Scientist: Which surface does this 70-residue minibinder cover on its target, beta-phosphoglucomutase from Pseudoalteromonas?

The target sequence is: MITTVLFDFDGTLVDSESLHFQCWNNILAPYGIAYDEVEFCQRYSGRPTLASAKEVVTQHNLAISAETLAQQKNDQFAKVAATSLPLLMPYALEILQHCREDGFKIGLVTGSTRDEVMPILHGYELAEYFACVVTKDDVSEPKPAPQPYLLGLSLLGANAQQSLAIEDTHTGSMSAKSAGLRVAVVPNTHTLTQDFSHADGRFANLADLYQQLLQIRK

The starting binder is: MDLRELVRREFERQLAEAEREGKWSPVRLERGFHGLYERPGLTEEDRRELFRIAREFHQRFQELRREARR

Modelled complex:
């Protein structure tokens, strides 16, 4: 019987890579550079800002240092994150509302920092759904290590065998699996081809997942 | 079915409501877009396309919201 749900954030509840993508294109537009989203993800998704900036400067022969470009990206993200929210993934609001109405304990376990997550949670009025929020800042061993999900369980006082993790990536779903949770995956455009053979279920969207969650709760 | 027109109509409905209420709610916008995903006869490819288009209008909504907040 599942009583607890631990949500991943990036790519599961929010399209946060879209915000990073927008910030890069905004700072690169003066140089005549614009990426499409597929090109961006193939080259830069998940990479540290400075490392990406070094490659961009080199690839495009830019007249600024990688450090200056990285700082411009960080400044752009800070300005935008305070006032411009990324799009929610389809059904994200609905699954959170349904879980609360149906009496699940709800936590968030993200590889993002608290400074990246909290403005988005506040802007969408989502913080109230989560009894805990575990961020990159709270752990020494990030996903795929089990520590983030183990911390989430501890903060909720929850049993792993009665807990479901909802993830979009191999890395995140392996983290939850290693922590002993049941794992459902909802891949997105960027993660569709990853290996999810370890997951307990794979779903096209969060709504389909929730219908199945109601069945396995019993 | 013209998927862009569906999103545009919902977007314009949300803008009109925001102006009438004086409140620019991202939560209301997302609920409106949610309704589009549930339309009968859509394939999963159609839903992915709706999401892609919704992202464009969401960005425009955020720009307008920032301007309205001063």
């Amino acid at each position: 019987m599942i009583t607890t749900v631990l949500f991943d954030f990036d790519g599961t509840l929010v399209d946060s890579e879209s915000l990073h993508f927008q910030c890069w294109n905004n700072i690169l537009a003066p140089y005549g550079i614009a990426y499409d989203e597929v090109e961006f993800c193939q080259r830069y998704s998940g990479r540290p800002t400075l490392a990406s900036a070094k490659e961009v400067v080199t690839q495009h022969n830019l007249a600024i240092s990688a450090e200056t470009l990285a700082q411009q990206k960080n400044d752009q993200f800070a300005k935008v994150a305070a006032t411009s929210l990324p799009l929610l993934m389809p059904y994200a609001l609905e699954i959170l509302q349904h879980c609360r109405e149906d009496g699940f304990k709800i936590g968030l376990v993200t590889g993002s920092t608290r400074d990246e997550v909290m403005p988005i949670l506040h802007g969408y009025e989502l913080a109230e759904y989560f009894a805990c929020v575990v961020t990159k800042d709270d752990v020494s061993e990030p996903k795929p290590a089990p520590q983030p999900y183990l911390l989430g369980l501890s903060l909720l006082g929850a049993n792993a065998q009665q807990s479901l993790a909802i993830e979009d990536t191999h890395t995140g779903s392996m983290s939850a699996k290693s922590a002993g949770l049941r794992v459902a995956v909802v891949p997105n455009t960027h993660t569709l081809t990853q290996d999810f053979s370890h997951a307990d279920g794979r779903f096209a969207n969060l709504a389909d997942l929730y219908q199945q969650l109601l069945q396995i709760r019993k | 079915m013209d998927l862009r027109e569906l999103v545009r109509r919902e977007f314009e409905r949300q803008l009109a409501e925001a102006e009438r209420e004086g409140k620019w709610s991202p939560v209301r916008l997302e609920r409106g877009f949610h309704g589009l995903y549930e339309r009968p006869g859509l394939t999963e490819e159609d839903r992915r396309e709706l999401f892609r288009i919704a992202r464009e209008f969401h960005q425009r909504f955020q720009e307008l919201r920032r301007e309205a907040r001063r």

Colleague: Its second and third helices lie over a largely hydrophobic target loop, Ser84 to Tyr91, and nearby Tyr124. Acidic target residues, including Asp15, Glu37 and Glu94, border the patch. All structures and binding effects here come from computation rather than measurement.

Scientist: In the binder's third helix, Gln62 touches target Leu85 and hydrogen-bonds to its backbone, while Arg66 rests against target Thr83. What does Gln62Met+Arg66Gln do to binding?

Colleague: It strengthens predicted binding, so this variant becomes the reference, the design that further substitutions build on and are compared with. Met62 lies against target Ser84, Gln66 stays on Thr83, and binder Phe33 now meets target Leu87. Methionine may suit the nonpolar loop, but the two effects cannot be separated.

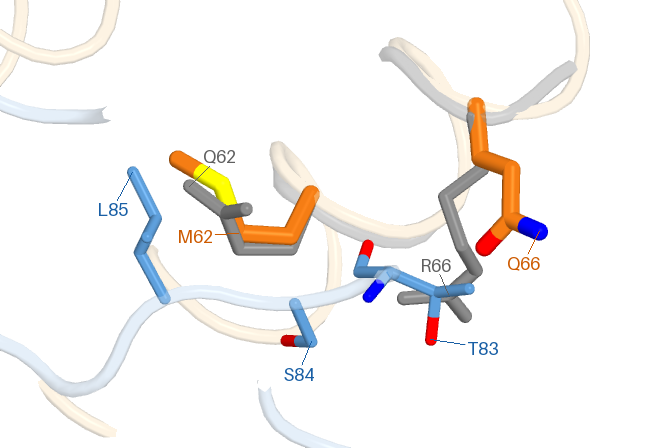
Gln62Met+Arg66Gln is shown with old side chains in gray, new ones in orange, and target Thr83, Ser84 and Leu85 in blue. These views use one predicted model apiece and draw its polar contacts as dashes; a bond that most other predictions lack is treated as absent in the text.

Scientist: Binder Glu30, in the second helix, touches target Leu87, Leu88 and Tyr124. Phe51, in the third, covers target Asp15, Leu87, Met89 and Pro90. Is Glu30Lys+Phe51Gly positive, negative or null for affinity?

Colleague: Strongly negative, the prediction says, and no reliable bound arrangement emerges. Glycine removes a large hydrophobic ring and may loosen the helix, though the charge reversal could also contribute.

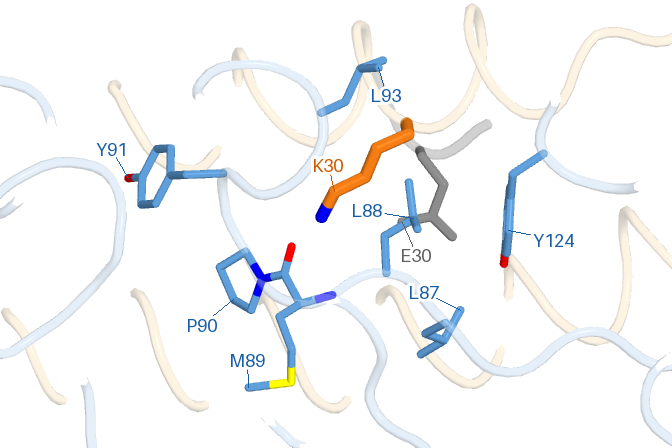
Glu30Lys is shown with target Leu87 through Tyr91, Leu93 and Tyr124.

Scientist: Binder Gln66 sits against target Thr83. Is Gln66Lys likely to hurt the interaction?

Colleague: No, the modelled interaction stays about the same, and Gln66 remains. Lysine only grazes Thr83, suggesting that this contact matters little.

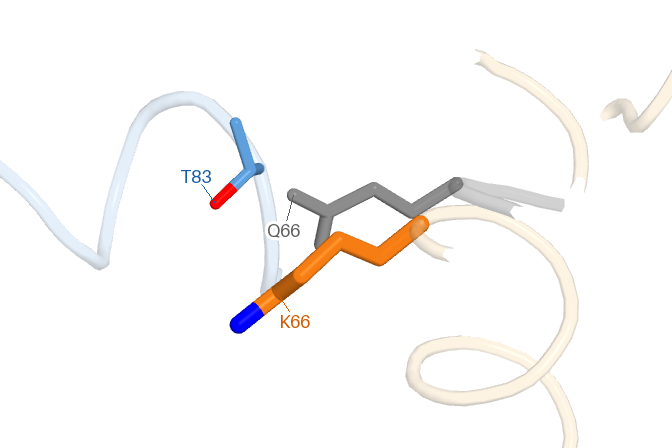
Gln66Lys is shown beside target Thr83.

Scientist: Tyr37, in the binder's second helix, lies against target Pro90. Does Tyr37Glu impair binding?

Colleague: Yes, predicted binding is severely impaired, and the binder cannot be placed with confidence. Aromatic rings stack well on proline, and a charged glutamate is probably a poor replacement for that flat face.

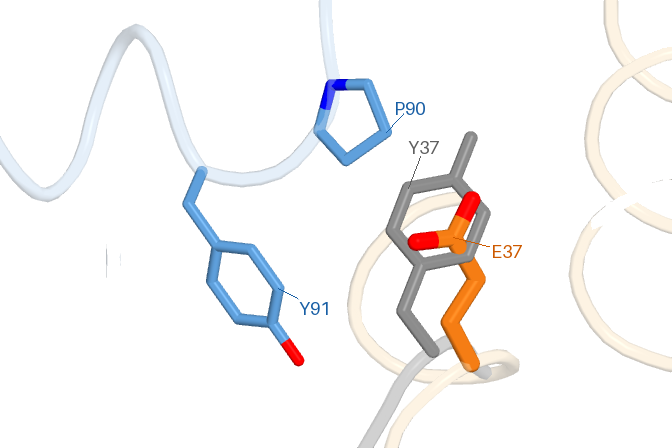
Tyr37Glu is shown with target Pro90 and Tyr91.

Scientist: Arg48, in the binder's third helix, just brushes target Thr189 and Leu192. What does Arg48Glu do to binding?

Colleague: It weakens computed binding, so Arg48 stays. Glu48 has no persistent target contact, and binder Phe33 leaves target Leu87. Extra negative charge may be unwelcome near an acidic surface, but arginine's faint contacts do not explain the loss.

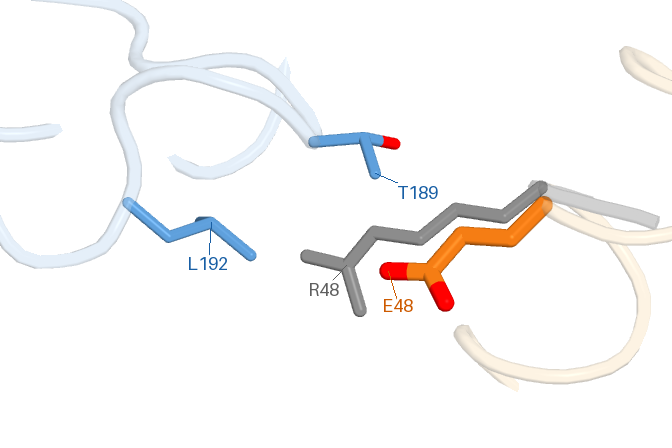
Arg48Glu is shown with target Thr189 and Leu192.

Scientist: Val27, in the binder's second helix, touches target Tyr124. How would you rate Val27Ile for affinity?

Colleague: Null, most likely, going by the prediction, so valine stays. The larger isoleucine keeps Tyr124 and reaches target Glu125, while binder Phe33 loses target Leu87. These changes may be minor or may cancel.

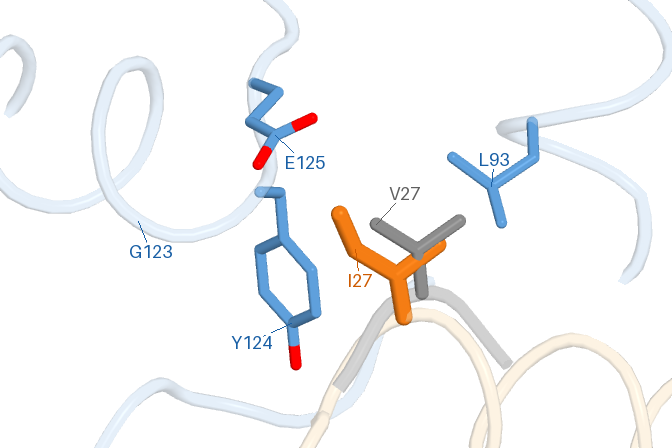
Val27Ile is shown with target Leu93, Gly123, Tyr124 and Glu125.

Scientist: Glu44, early in the binder's third helix, lightly contacts target Ala204 and Asn205. Would Glu44Asp hurt the interaction?

Colleague: No, it is expected to stay much the same, and the reference stands. The shorter aspartate keeps the charge and skims only Ala204, so reach seems unimportant here.

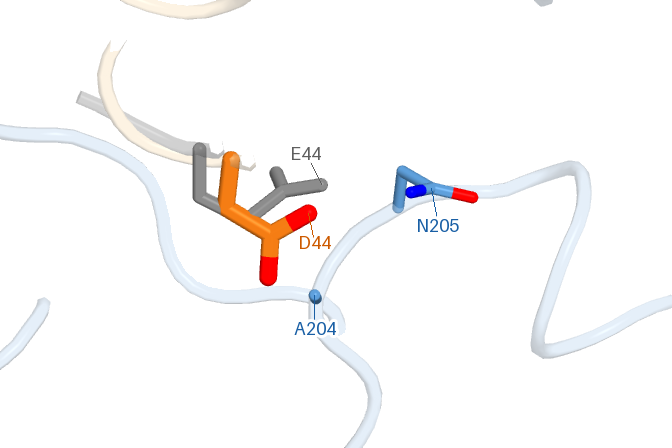
Glu44Asp is shown with target Ala204 and Asn205.

Scientist: His58, in the binder's third helix, hydrogen-bonds to target Tyr124 and the backbone of Leu85 and Leu87, while nestling against Pro86 and Leu87. Does His58Asp impair binding?

Colleague: Yes, modelled binding is greatly impaired, with no trustworthy docked structure. Aspartate probably cannot replace the ring's packing or its ability to donate hydrogen bonds, and burying a charge against the loop would be costly.

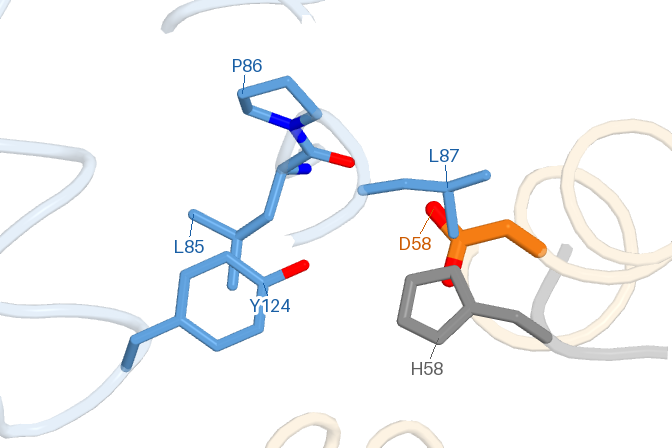
His58Asp is shown with target Leu85, Pro86, Leu87 and Tyr124.

Scientist: Binder Glu30 still lies against target Leu87, Leu88 and Tyr124. What does Glu30His do to binding?

Colleague: It strengthens predicted binding and joins the reference. His30 rests on target Leu88 and Leu93 and hydrogen-bonds to Glu94. Binder His34 gives up its own bond to Glu94, and binder Phe33 loses target Leu87. A ring that can donate a hydrogen bond plausibly suits leucines beside an acid better than a carboxylate does.

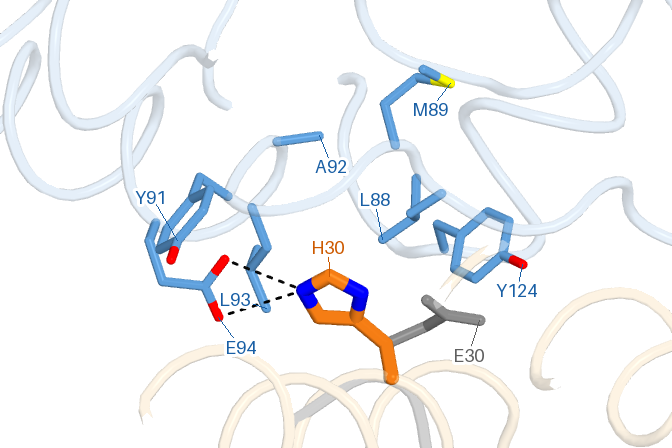
Glu30His is shown with target residues including Leu88, Leu93, Glu94 and Tyr124.

Scientist: In the binder's second helix, Val27 touches target Tyr124, and His34 touches target Tyr91 and Glu94. Is Val27Ile+His34Tyr positive, negative or null?

Colleague: Null for computed affinity, so neither is kept. Ile27 again adds target Glu125, and Tyr34 keeps histidine's partners. The extra bulk apparently offers no net benefit.

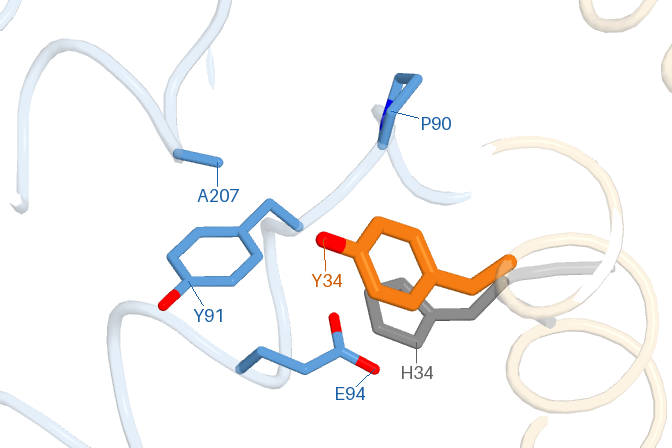
His34Tyr is shown with target Pro90, Tyr91, Glu94 and Ala207.

Scientist: Arg28, also in the binder's second helix, makes no lasting target contact. Is Arg28Ala likely to hurt the interaction?

Colleague: No, the predicted interaction holds steady, and the reference is unchanged. Alanine does not engage the target either, so this position probably lies outside the working interface.

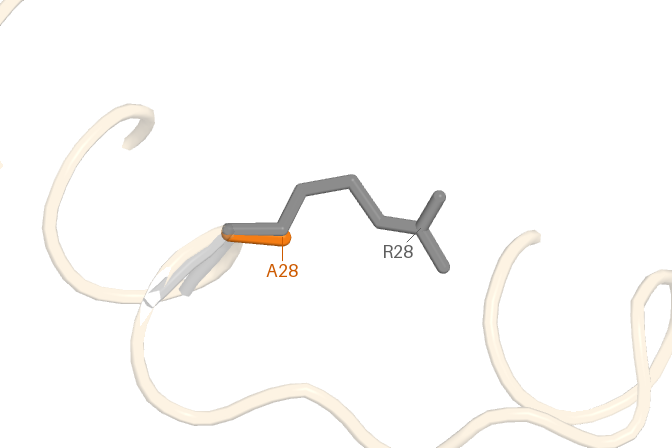
Arg28Ala is shown with no target residue close enough to draw.

Scientist: In the current reference, binder Gln66 only grazes target Thr83. Does Gln66Leu impair binding?

Colleague: No, modelled binding is left intact, and Gln66 stays. Leucine finds no regular partner on the target. As with lysine, the result suggests a tolerant edge position.

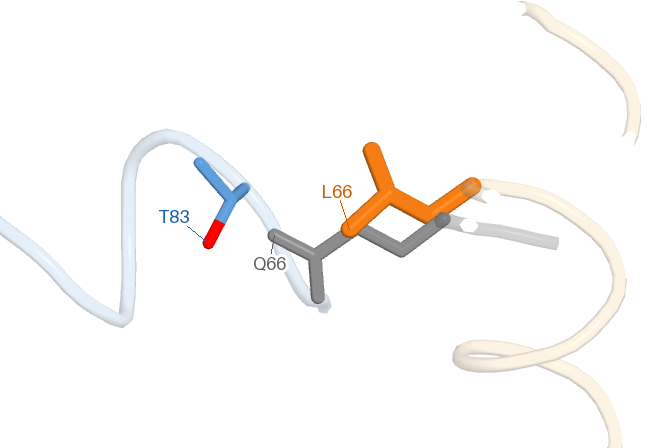
Gln66Leu is shown with target Thr83.

Scientist: Binder His34 touches target Tyr91 and Glu94, and binder Met62 now lies along target Ser84 and Leu85. What does His34Phe+Met62Leu do to binding?

Colleague: It weakens predicted binding sharply, although both new residues keep those partners. Binder His58 gains a hydrogen bond to target Tyr124 and loses contact with Pro86. These shifts hardly explain so large a drop. Lost polarity at 34, branching at 62, or both could be responsible.

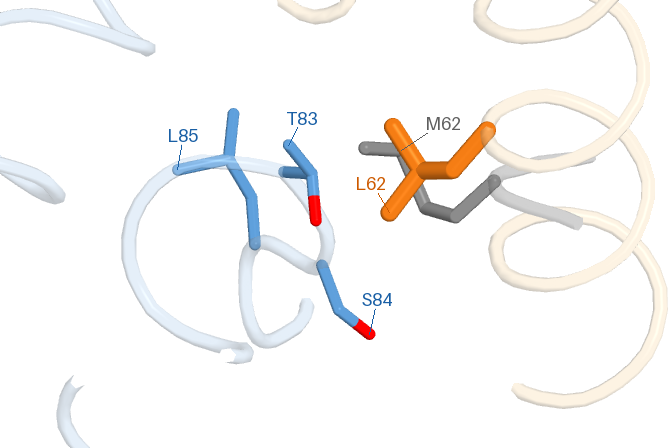
Met62Leu is shown with target Thr83, Ser84 and Leu85.

Scientist: Ala54, in the binder's third helix, scarcely reaches target Leu87. How do you rate Ala54Arg?

Colleague: Null for expected affinity, so alanine remains. Arginine does settle against Leu87, but confining a long, charged side chain may cancel that gain.

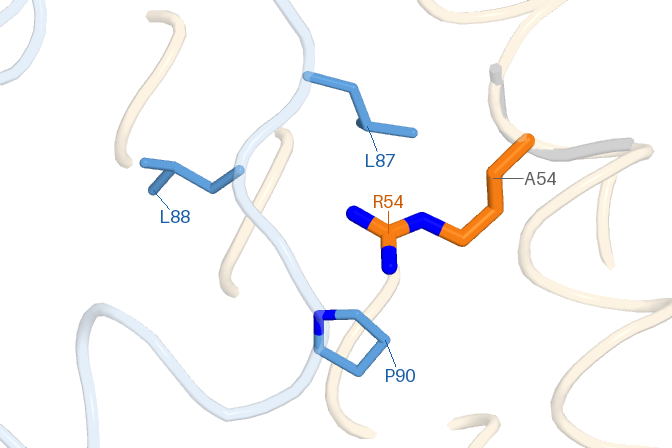
Ala54Arg is shown with target Leu87, Leu88 and Pro90.

Scientist: Binder His30 rests on target Leu88 and Leu93 and hydrogen-bonds to Glu94. Would His30Asn hurt the interaction?

Colleague: Yes, it is predicted to hurt. Asn30 touches target Leu88 and hydrogen-bonds to its backbone and to Tyr124. Binder His58 also bonds to Tyr124, and binder Glu38 meets target Tyr91. These gains apparently fail to replace histidine's contacts with Leu93 and Glu94, and His30 stays.

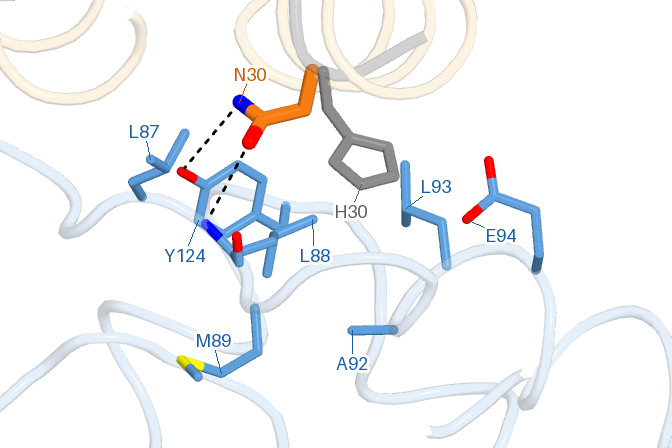
His30Asn is shown with target residues including Leu88, Leu93, Glu94 and Tyr124.

Scientist: Binder Phe51 covers target Asp15, Leu87, Met89 and Pro90. Does Phe51Tyr impair binding?

Colleague: Yes, computed binding is impaired, so Phe51 remains. Tyrosine touches the same residues, and the contacts alone give no explanation. Its hydroxyl may be costly to bury in this mostly nonpolar spot.

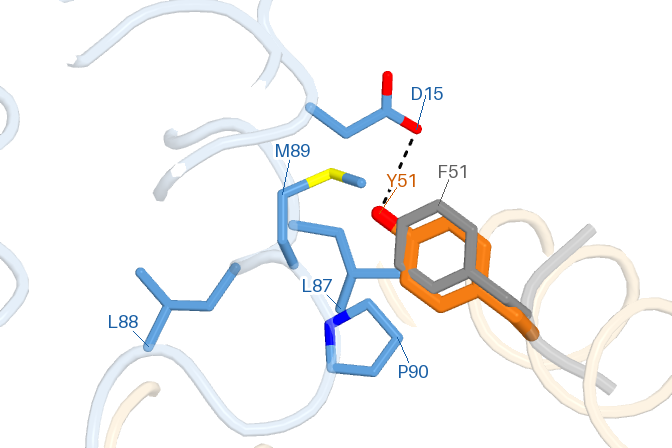
Phe51Tyr is shown with target Asp15 and Leu87 through Pro90.

Scientist: Binder His34 lies against target Tyr91 and Glu94. What does His34Gln do to binding?

Colleague: It strengthens predicted binding, and this variant becomes the reference. Gln34 keeps both partners and hydrogen-bonds to the backbone of Tyr91, while binder Glu38 also comes against that tyrosine. A flexible amide probably reaches the backbone more readily than the rings of histidine, tyrosine or phenylalanine.

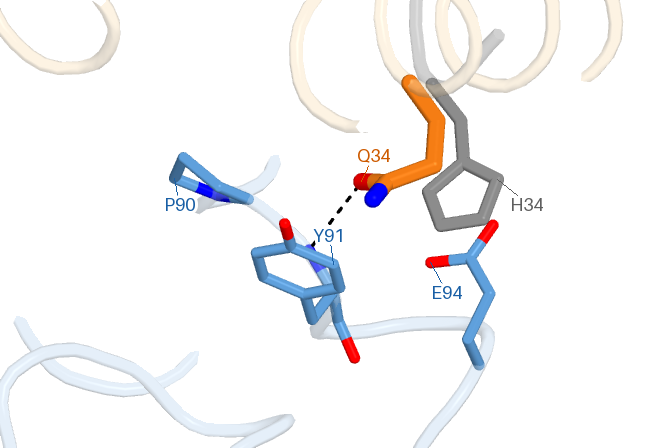
His34Gln is shown with target Pro90, Tyr91 and Glu94.

Scientist: Which design is best overall?

Colleague: The one carrying Glu30His+His34Gln+Gln62Met+Arg66Gln. It is predicted to bind far better than the starting design, with a confidently modelled interface.

Its sequence is: MDLRELVRREFERQLAEAEREGKWSPVRLHRGFQGLYERPGLTEEDRRELFRIAREFHQRFMELRQEARR

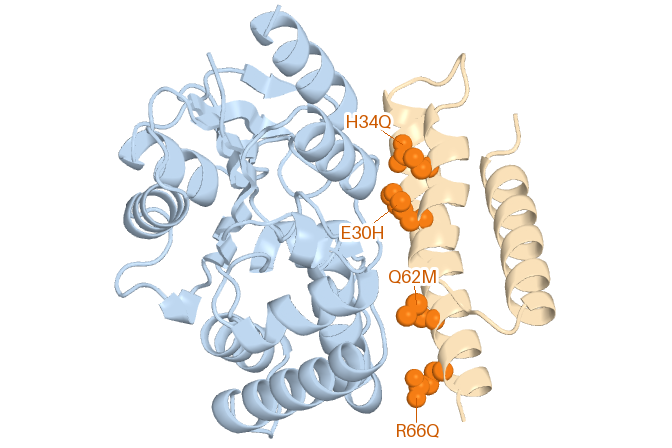
The whole final complex is shown with the target in pale blue, the binder in pale orange, and side chains that differ from the start as orange spheres.

Scientist: What does this target want from a binder?

Colleague: The predictions favor rings against the target's hydrophobic loop, together with hydrogen bonds to its backbone. Binder Phe51 covers target Leu87, Met89 and Pro90, binder Tyr37 meets that same proline, and binder His58 bonds to the backbone of target Leu85 and Leu87. They also favor histidine at binder position 30, spanning the target's leucines and Glu94, and glutamine at 34, reaching the backbone of target Tyr91.

Binder Met62 is favored in company with Gln66, though its own contribution is not isolated. Binder Arg55 retains salt bridges to target Asp15 and Glu37, but no variant tests them. The substitutions tried at binder positions 27, 28, 44 and 54 make little predicted difference, as does replacing Gln66.

The predictions argue against acidic residues at binder positions 37, 48 and 58, tyrosine at 51, asparagine in place of His30, and the pairs Glu30Lys+Phe51Gly and His34Phe+Met62Leu. Added contacts alone do not reliably help, and the favored side chains appear to match both the shape and the polarity of the surface beneath them.